Student: The target is an Immunity protein 40 domain-containing protein from Pseudomonadota: MSDLDLLPKYLADKSISEQEIVLPTAEAIEAIDILESQGYLVLGWEGWVKSSNGVIGHQNAPQGTISLEGLSVASAAQLCRETIQKEAAQWLTSNQGSKDELHICITV

The starting nanobody, numbered sequentially along its chain, is: EVKLVESGGGLVQPGGSLRLSCAASGSISTFDVMGWYRQTPGKQRDLVADILSSGTADYGDSVKGRFTISRDNTKNTVYLQMNSLKPEDTAVYYCYGFDISRGSYWGQGTQVTVSS

Co-folded model of the target and the binder:
């Protein structure tokens, strides 16, 4: 069973991973909203970078969070949204002109 | 080393008010989330309220409209204004802090008793 089964098909199909929720920033935010509305605790996120040649790596990607176990569903979701938006903006500033694509891996 | 110290608990009559404070000291300059949980004997800790460093607050259903959480990030301090207190609010109130790099921290608790 994969965490992608928690998402509607239109969103799950956009994941670059067959096993994990790994989505571009805007879609990752949408996934967090959906998971929160369904009562799921988002346990955290980390950055994945897809290079122009298709290689996926974590080097130079935003590190994200440690486990958010213990927070309320609402506070974990909001913390993820705020930190994703901040770190994605910082990543884009640091990588202007790059063809690399930032994705957000969400753990549930 | 990180320490959370609660103050402001005590005995109050129904309908009264109390203000709780929790000051953090140590190596974490600003917690990402601070808040309050409460526990009665034999029950799980329940969220009372929490507040992100951005100012976004969340409340447990039973306290909405009566309790207000606030924080001062420069003092690393969280406050809980508790109005219209009911006997059902009687509990040990625990200060809570969360840092996205280091995890969760808890205070030792302060007793709030609402009784005539």
């Amino acid at each position: 069973m994969s965490d992608l089964d928690l998402l509607p098909k239109y969103l799950a199909d956009k994941s670059i991973s067959e096993q994990e929720i790994v989505l571009p920033t805007a879609e990752a935010i949408e996934a967090i909203d959906i998971l929160e509305s369904q009562g799921y605790l988002v346990l955290g996120w980390e950055g994945w970078v897809k290079s122009s040649n298709g290689v996926i790596g974590h080097q130079n990607a935003p590190q994200g969070t440690i486990s958010l176990e213990g927070l309320s569903v609402a506070s974990a979701a909001q913390l993820c949204r705020e930190t994703i938006q901040k770190e994605a903006a910082q990543w884009l500033t640091s990588n202007q002109g790059s063809k690399d694509e930032l994705h957000i891996c969400i753990t549930v | 080393e990180v320490k959370l110290v609660e103050s402001g608990g005590g005995l109050v009559q129904p309908g009264g008010s109390l203000r709780l404070s929790c000051a953090a000291s140590g190596s974490i300059s600003t917690f990402d989330v601070m808040g309050w949980y409460r526990q009665t004997p034999g029950k799980q800790r329940d969220l009372v309220a929490d507040i992100l460093s951005s100012g976004t607050a969340d409340y447990g259903d039973s306290v909405k409209g009566r309790f207000t959480i606030s924080r001062d990030n420069t003092k690393n301090t969280v406050y809980l204004q508790m109005n219209s207190l009911k006997p059902e609010d009687t509990a040990v109130y625990y200060c809570y802090g969360f840092d996205i790099s280091r995890g969760s921290y808890w205070g030792q608790g302060t007793q709030v008793t609402v009784s005539s």

Where do they meet?

Tutor: On a target loop, Thr65 to Ser72, and the adjoining helix, which presents Ala74, Ser75, Gln78, Leu79, Glu82 and Thr83. The binder's CDR3 lies mainly against the loop and its CDR2 against the helix. Structures and outcomes alike are computed, with no assay behind them.

Student: The first round is D58F. The binder's Asp58, in CDR2, only grazes target Ser72, Ala74 and Ser75. Tighter or looser binding?

Tutor: Tighter, in the prediction. Phe58 rests against target Ala74, Ser75 and Gln78, though binder Thr56 loses Gln78. A ring probably covers this uncharged patch better than a short carboxylate. This becomes the working design.

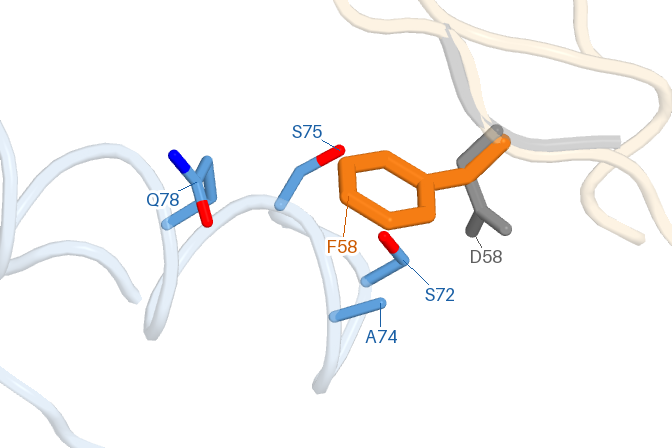
D58F beside target Ser72, Ala74, Ser75 and Gln78, with the old side chain gray, the new one orange and the target blue. The close-ups each come from a single predicted structure, whose polar contacts are dashed; the text counts only contacts that most of the models share.

Student: In CDR2, Leu52 lies against target Ser75, Gln78 and Leu79; in CDR3, Ile100 touches target Thr65 and Thr83. Does L52A+I100R improve recognition?

Tutor: No, predicted recognition worsens sharply. Ala52 holds no steady contact, and Arg100 comes near the target's positive Lys86. Lost packing and charge repulsion could both contribute. Neither substitution is kept.

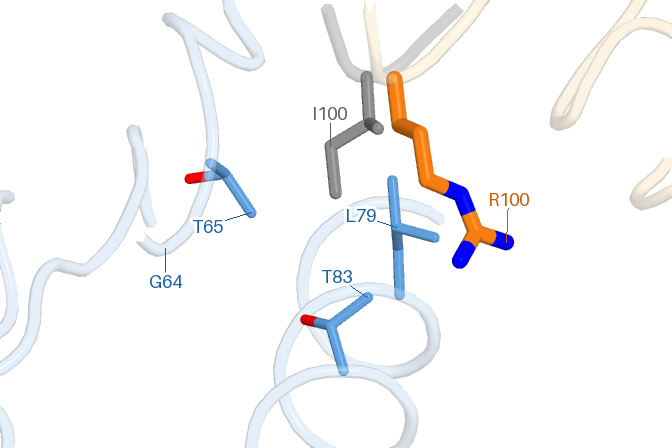
I100R with target Gly64, Thr65, Leu79 and Thr83.

Student: Arg102, in CDR3, just brushes target Ile66. Does R102A do anything to binding?

Tutor: Not really, it's predicted to be neutral. Ala102 also brushes Ile66, and binder Thr56 regains target Gln78. The long side chain seems to contribute little. The working design keeps Arg102.

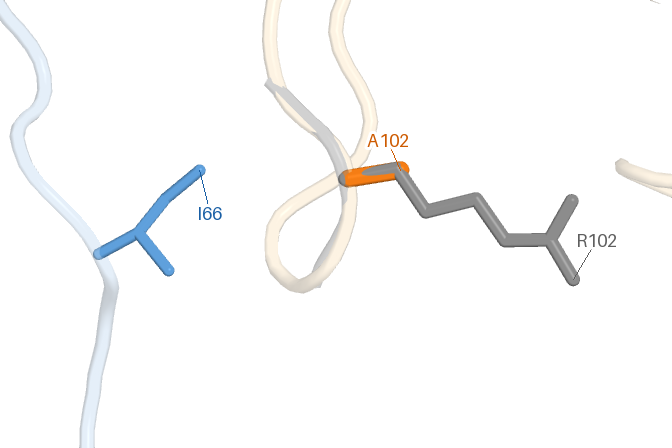
R102A with target Ile66.

Student: Asp99, also in CDR3, hardly reaches target Ile66. Tighter or looser after D99N?

Tutor: Neither, really, as modelled. Asn99 is equally peripheral, so the charge probably matters little here. Asp99 stays.

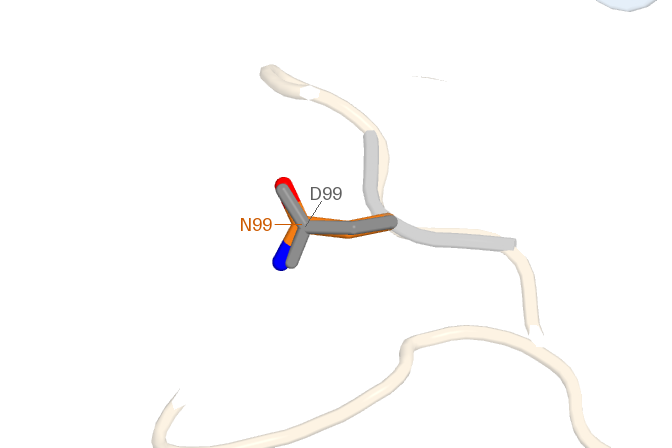
D99N, with no target residue near enough to draw.

Student: L52G+I100T replaces the leucine on the target helix and the isoleucine by target Thr65 and Thr83. Is recognition improved?

Tutor: No, it's predicted to be much worse. Thr100 reaches target Leu79, but Gly52 has no lasting contact. Removing the leucine side chain may leave a gap, though the substitutions share the result. Both are dropped.

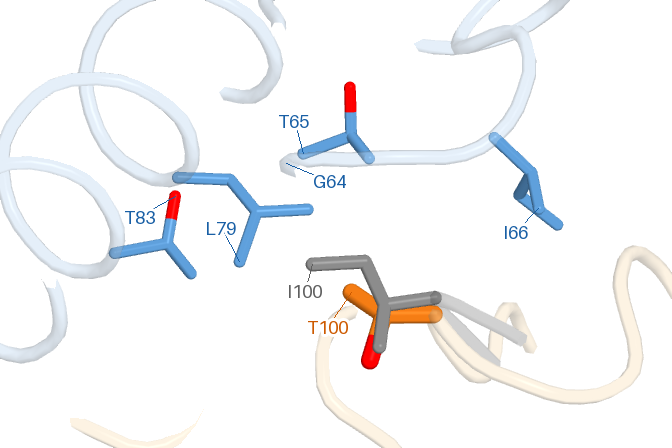
I100T with target Gly64, Thr65, Ile66, Leu79 and Thr83.

Student: Phe58 covers target Ala74, Ser75 and Gln78, while CDR3's Phe98 nestles among target Ile66, Leu68, Leu71 and Leu79. Does F58L+F98Y affect binding?

Tutor: Yes, it weakens predicted binding. Leu58 misses Ala74. Tyr98 keeps the ring's contacts, adds target Ser67 and hydrogen-bonds to Ile66's backbone. Reduced coverage at 58 or a hydroxyl in greasy surroundings might be responsible. Both phenylalanines stay.

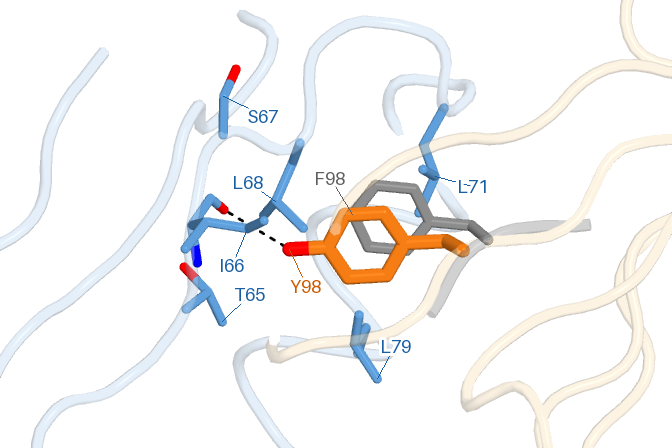
F98Y with target Thr65, Ile66, Ser67, Leu68, Leu71 and Leu79.

Student: Asp50, in CDR2, hydrogen-bonds to target Ser72 and Ser75. Tighter or looser with D50N?

Tutor: Far looser, by prediction. Asn50 scarcely meets either serine, and binder Leu52 loses Ser75. A carboxylate can probably accept bonds from both hydroxyls better than a neutral amide can. Asp50 remains.

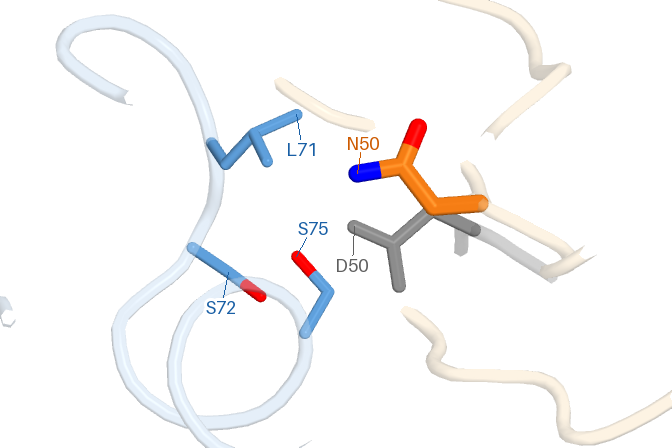
D50N with target Leu71, Ser72 and Ser75.

Student: CDR2's Thr56 skims target Gln78 and Glu82, and CDR3's Tyr96 leans on target Leu71. Does T56I+Y96F confer better recognition?

Tutor: Yes, predicted recognition improves. Ile56 settles against Gln78, and Phe96 still leans on Leu71. Each sheds a hydroxyl, which may suit nonpolar packing, but neither can be credited alone. Both join the working design.

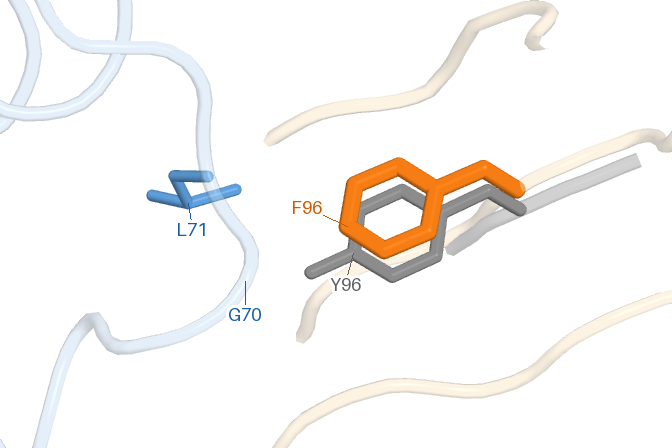
Y96F with target Gly70 and Leu71.

Student: Ile100 contacts target Thr65 and Thr83. Does I100L change binding at all?

Tutor: Yes, it's expected to strengthen it. Leu100 keeps Thr65 and trades Thr83 for target Leu79, which binder Asp32 stops touching. Branching farther from the backbone probably fits that hydrophobic neighbor better. Leu100 is carried forward.

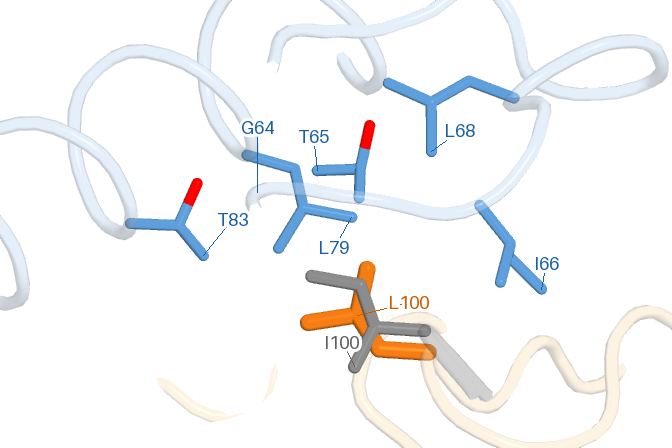
I100L with target Gly64, Thr65, Ile66, Leu68, Leu79 and Thr83.

Student: Leu52 spans target Ser75, Gln78 and Leu79. Tighter or looser after L52R?

Tutor: Much looser, as computed. No reliable bound arrangement emerges, so contacts can't explain it. A long, charged side chain plausibly fits poorly against Leu79, even with the target's negative Glu82 nearby. Leu52 stays.

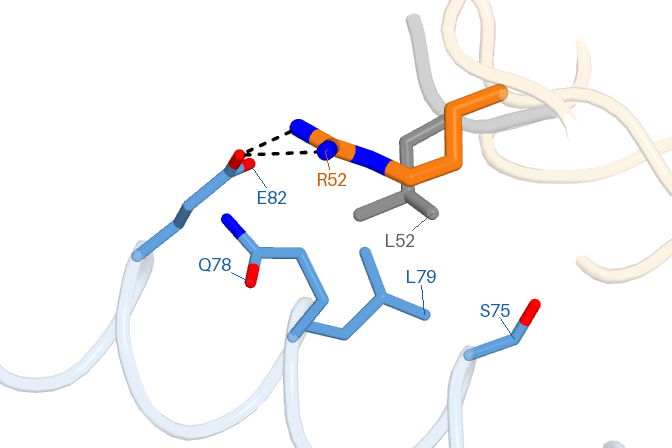
L52R with target Ser75, Gln78, Leu79 and Glu82.

Student: F58Q+F98S replaces the ring on the target helix and the ring among target Ile66, Leu68, Leu71 and Leu79. Is recognition any better?

Tutor: No, predicted recognition falls steeply, and the binder's placement becomes uncertain. Losing two broad nonpolar surfaces is a likely cause, though their shares are unknown. The working design is unchanged.

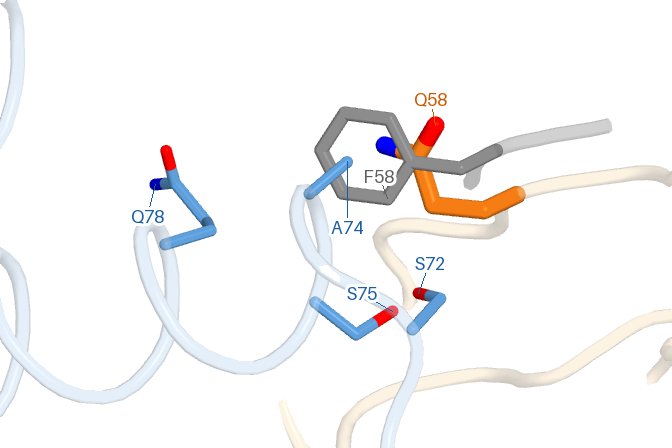
F58Q with target Ser72, Ala74, Ser75 and Gln78.

Student: What about L52K, again replacing the leucine on target Ser75, Gln78 and Leu79? Any effect?

Tutor: Yes, it greatly weakens modelled binding. Lys52 touches Ser75 and Gln78 but not Leu79. Binder Ser54 loses its hydrogen bond to target Glu82, and binder Ile56 and Phe58 each lose a contact, suggesting a wider disturbance of CDR2. Lysine is discarded.

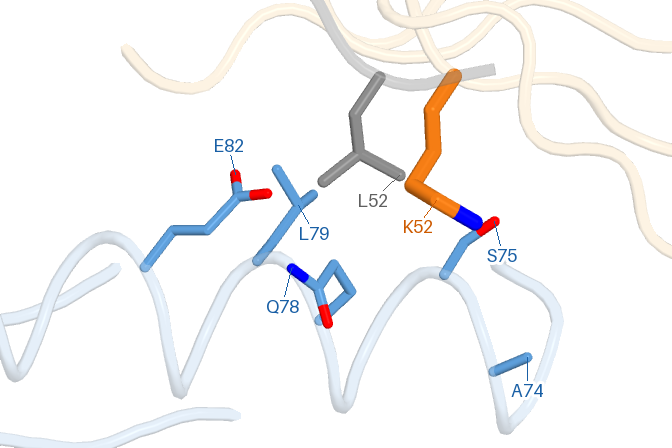
L52K with target Ala74, Ser75, Gln78, Leu79 and Glu82.

Student: Phe58 sits over target Ala74, Ser75 and Gln78. Tighter or looser with F58M?

Tutor: Looser, the prediction says. Met58 touches the same residues, while the binder's framework Tyr37 loses its hydrogen bond to target Gly70's backbone. The local contacts don't explain the drop; perhaps a rigid ring seats better than a flexible chain. Phe58 is retained.

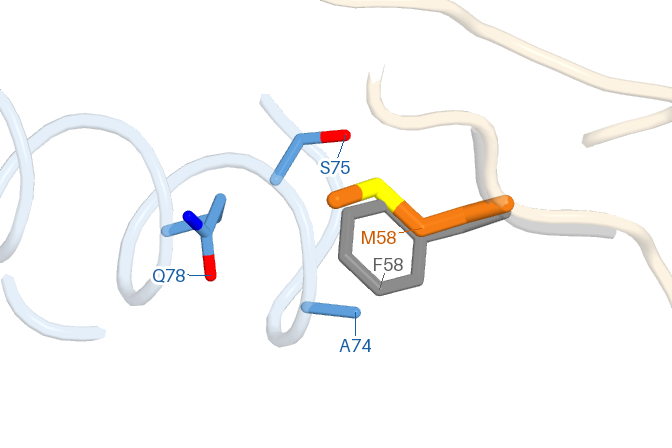
F58M with target Ala74, Ser75 and Gln78.

Student: Phe98 meets target Ile66, Leu68, Leu71 and Leu79, and Leu100 meets target Thr65 and Leu79. Does F98W+L100I improve recognition?

Tutor: No, computed recognition worsens. Trp98 keeps the same partners, but Ile100 only grazes target Thr65 and Ile66, and binder Tyr37 again loses its bond. Undoing I100L probably contributes, so tryptophan's own effect is unclear. Neither is adopted.

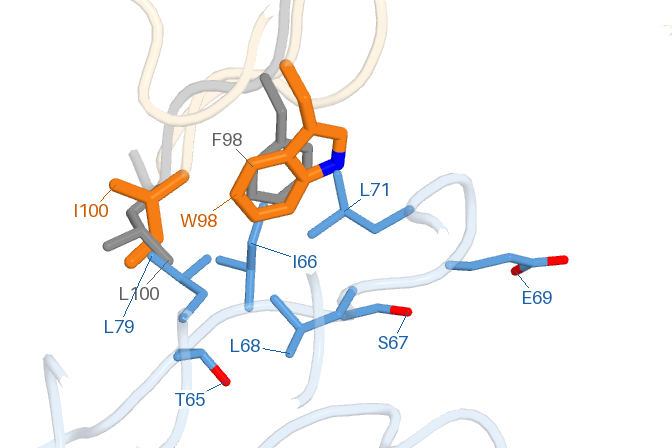
F98W+L100I with target Thr65, Ile66, Ser67, Leu68, Glu69, Leu71 and Leu79.

Student: Does L52Q, at the leucine touching target Ser75, Gln78 and Leu79, do anything to binding?

Tutor: Yes, it weakens it severely in the prediction. Gln52 hydrogen-bonds to Ser75's side chain and backbone and touches Gln78, but loses Leu79. Polar bonds apparently can't replace that hydrophobic contact. The leucine stays.

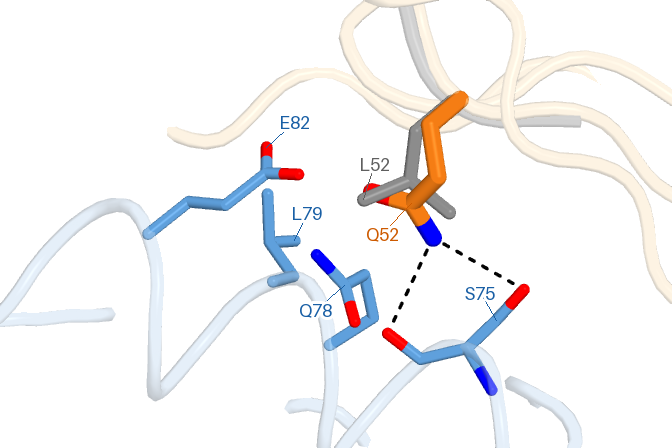
L52Q with target Ser75, Gln78, Leu79 and Glu82.

Student: L52D+L100I changes that same leucine and the one against target Thr65 and Leu79. Tighter or looser?

Tutor: Far looser, as modelled. Ile100 keeps both contacts, but Asp52 sits near the target's negative Glu82, and binder Ser54 loses its bond there. Repulsion and lost packing plausibly add to any cost of isoleucine. Both are set aside.

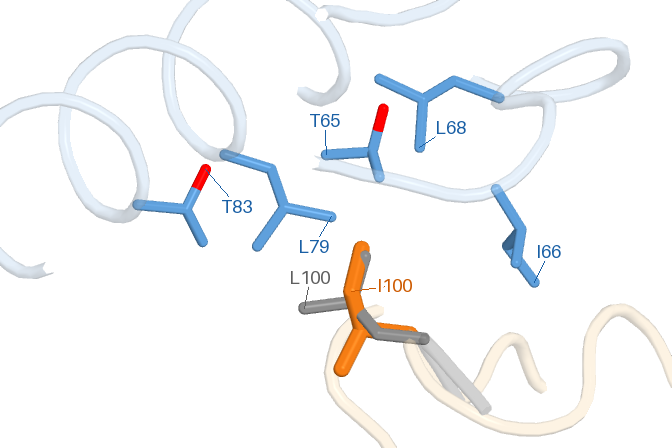
L100I with target Thr65, Ile66, Leu68, Leu79 and Thr83.

Student: Asp50 bonds to target Ser72 and Ser75, and Phe96 rests on target Leu71. Does D50N+F96L give improved recognition?

Tutor: No, predicted recognition is much worse. Asn50 bonds only to Ser75, and Leu96 hardly reaches Leu71, although binder Leu100 gains a backbone hydrogen bond with target Ile66. D50N alone is already costly, so F96L's share is uncertain. Neither is kept.

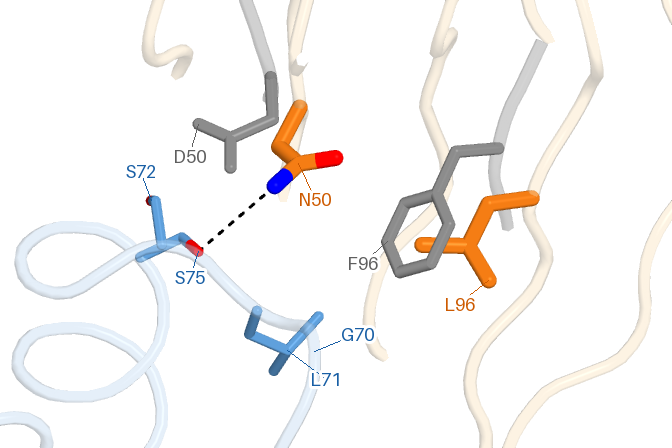
D50N+F96L with target Gly70, Leu71, Ser72 and Ser75.

Student: Which design is best overall?

Tutor: The one with T56I+D58F+Y96F+I100L, predicted to be far better than the start, with a confidently modelled interface: EVKLVESGGGLVQPGGSLRLSCAASGSISTFDVMGWYRQTPGKQRDLVADILSSGIAFYGDSVKGRFTISRDNTKNTVYLQMNSLKPEDTAVYYCFGFDLSRGSYWGQGTQVTVSS

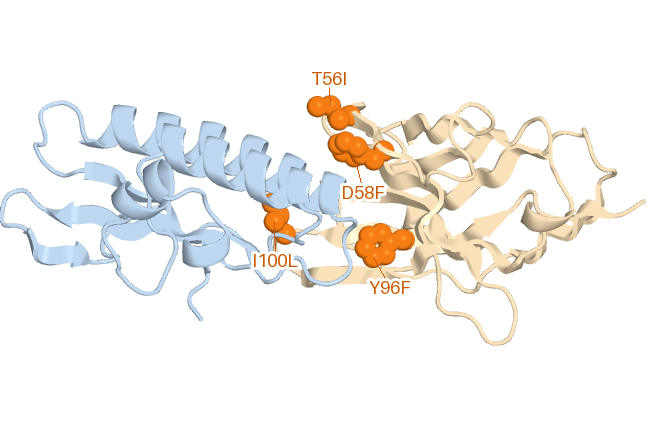
The final complex, target pale blue and binder pale orange, with side chains that differ from the start as orange spheres.

Student: So what does this target want from a binder?

Tutor: The predictions favor nonpolar packing around a few hydrogen bonds. Along the target helix, that means binder Leu52 reaching Leu79, Phe58 covering Ala74, Ser75 and Gln78, and Asp50 bonding to Ser75 and the loop's Ser72. In CDR3, it means Phe98 among the target's Ile66, Leu68, Leu71 and Leu79, with leucine rather than isoleucine at 100. Binder Ile56 and Phe96 are favored as a pair. Binder Tyr37 and Ser54 supply further bonds, to target Gly70 and Glu82, while 99 and 102 tolerate the substitutions tried.

The predictions argue against tiny, polar or charged residues at binder position 52, an amide at 50 and flexible replacements for the ring at 58. More tentatively, they disfavor like charges near target Glu82 or Lys86.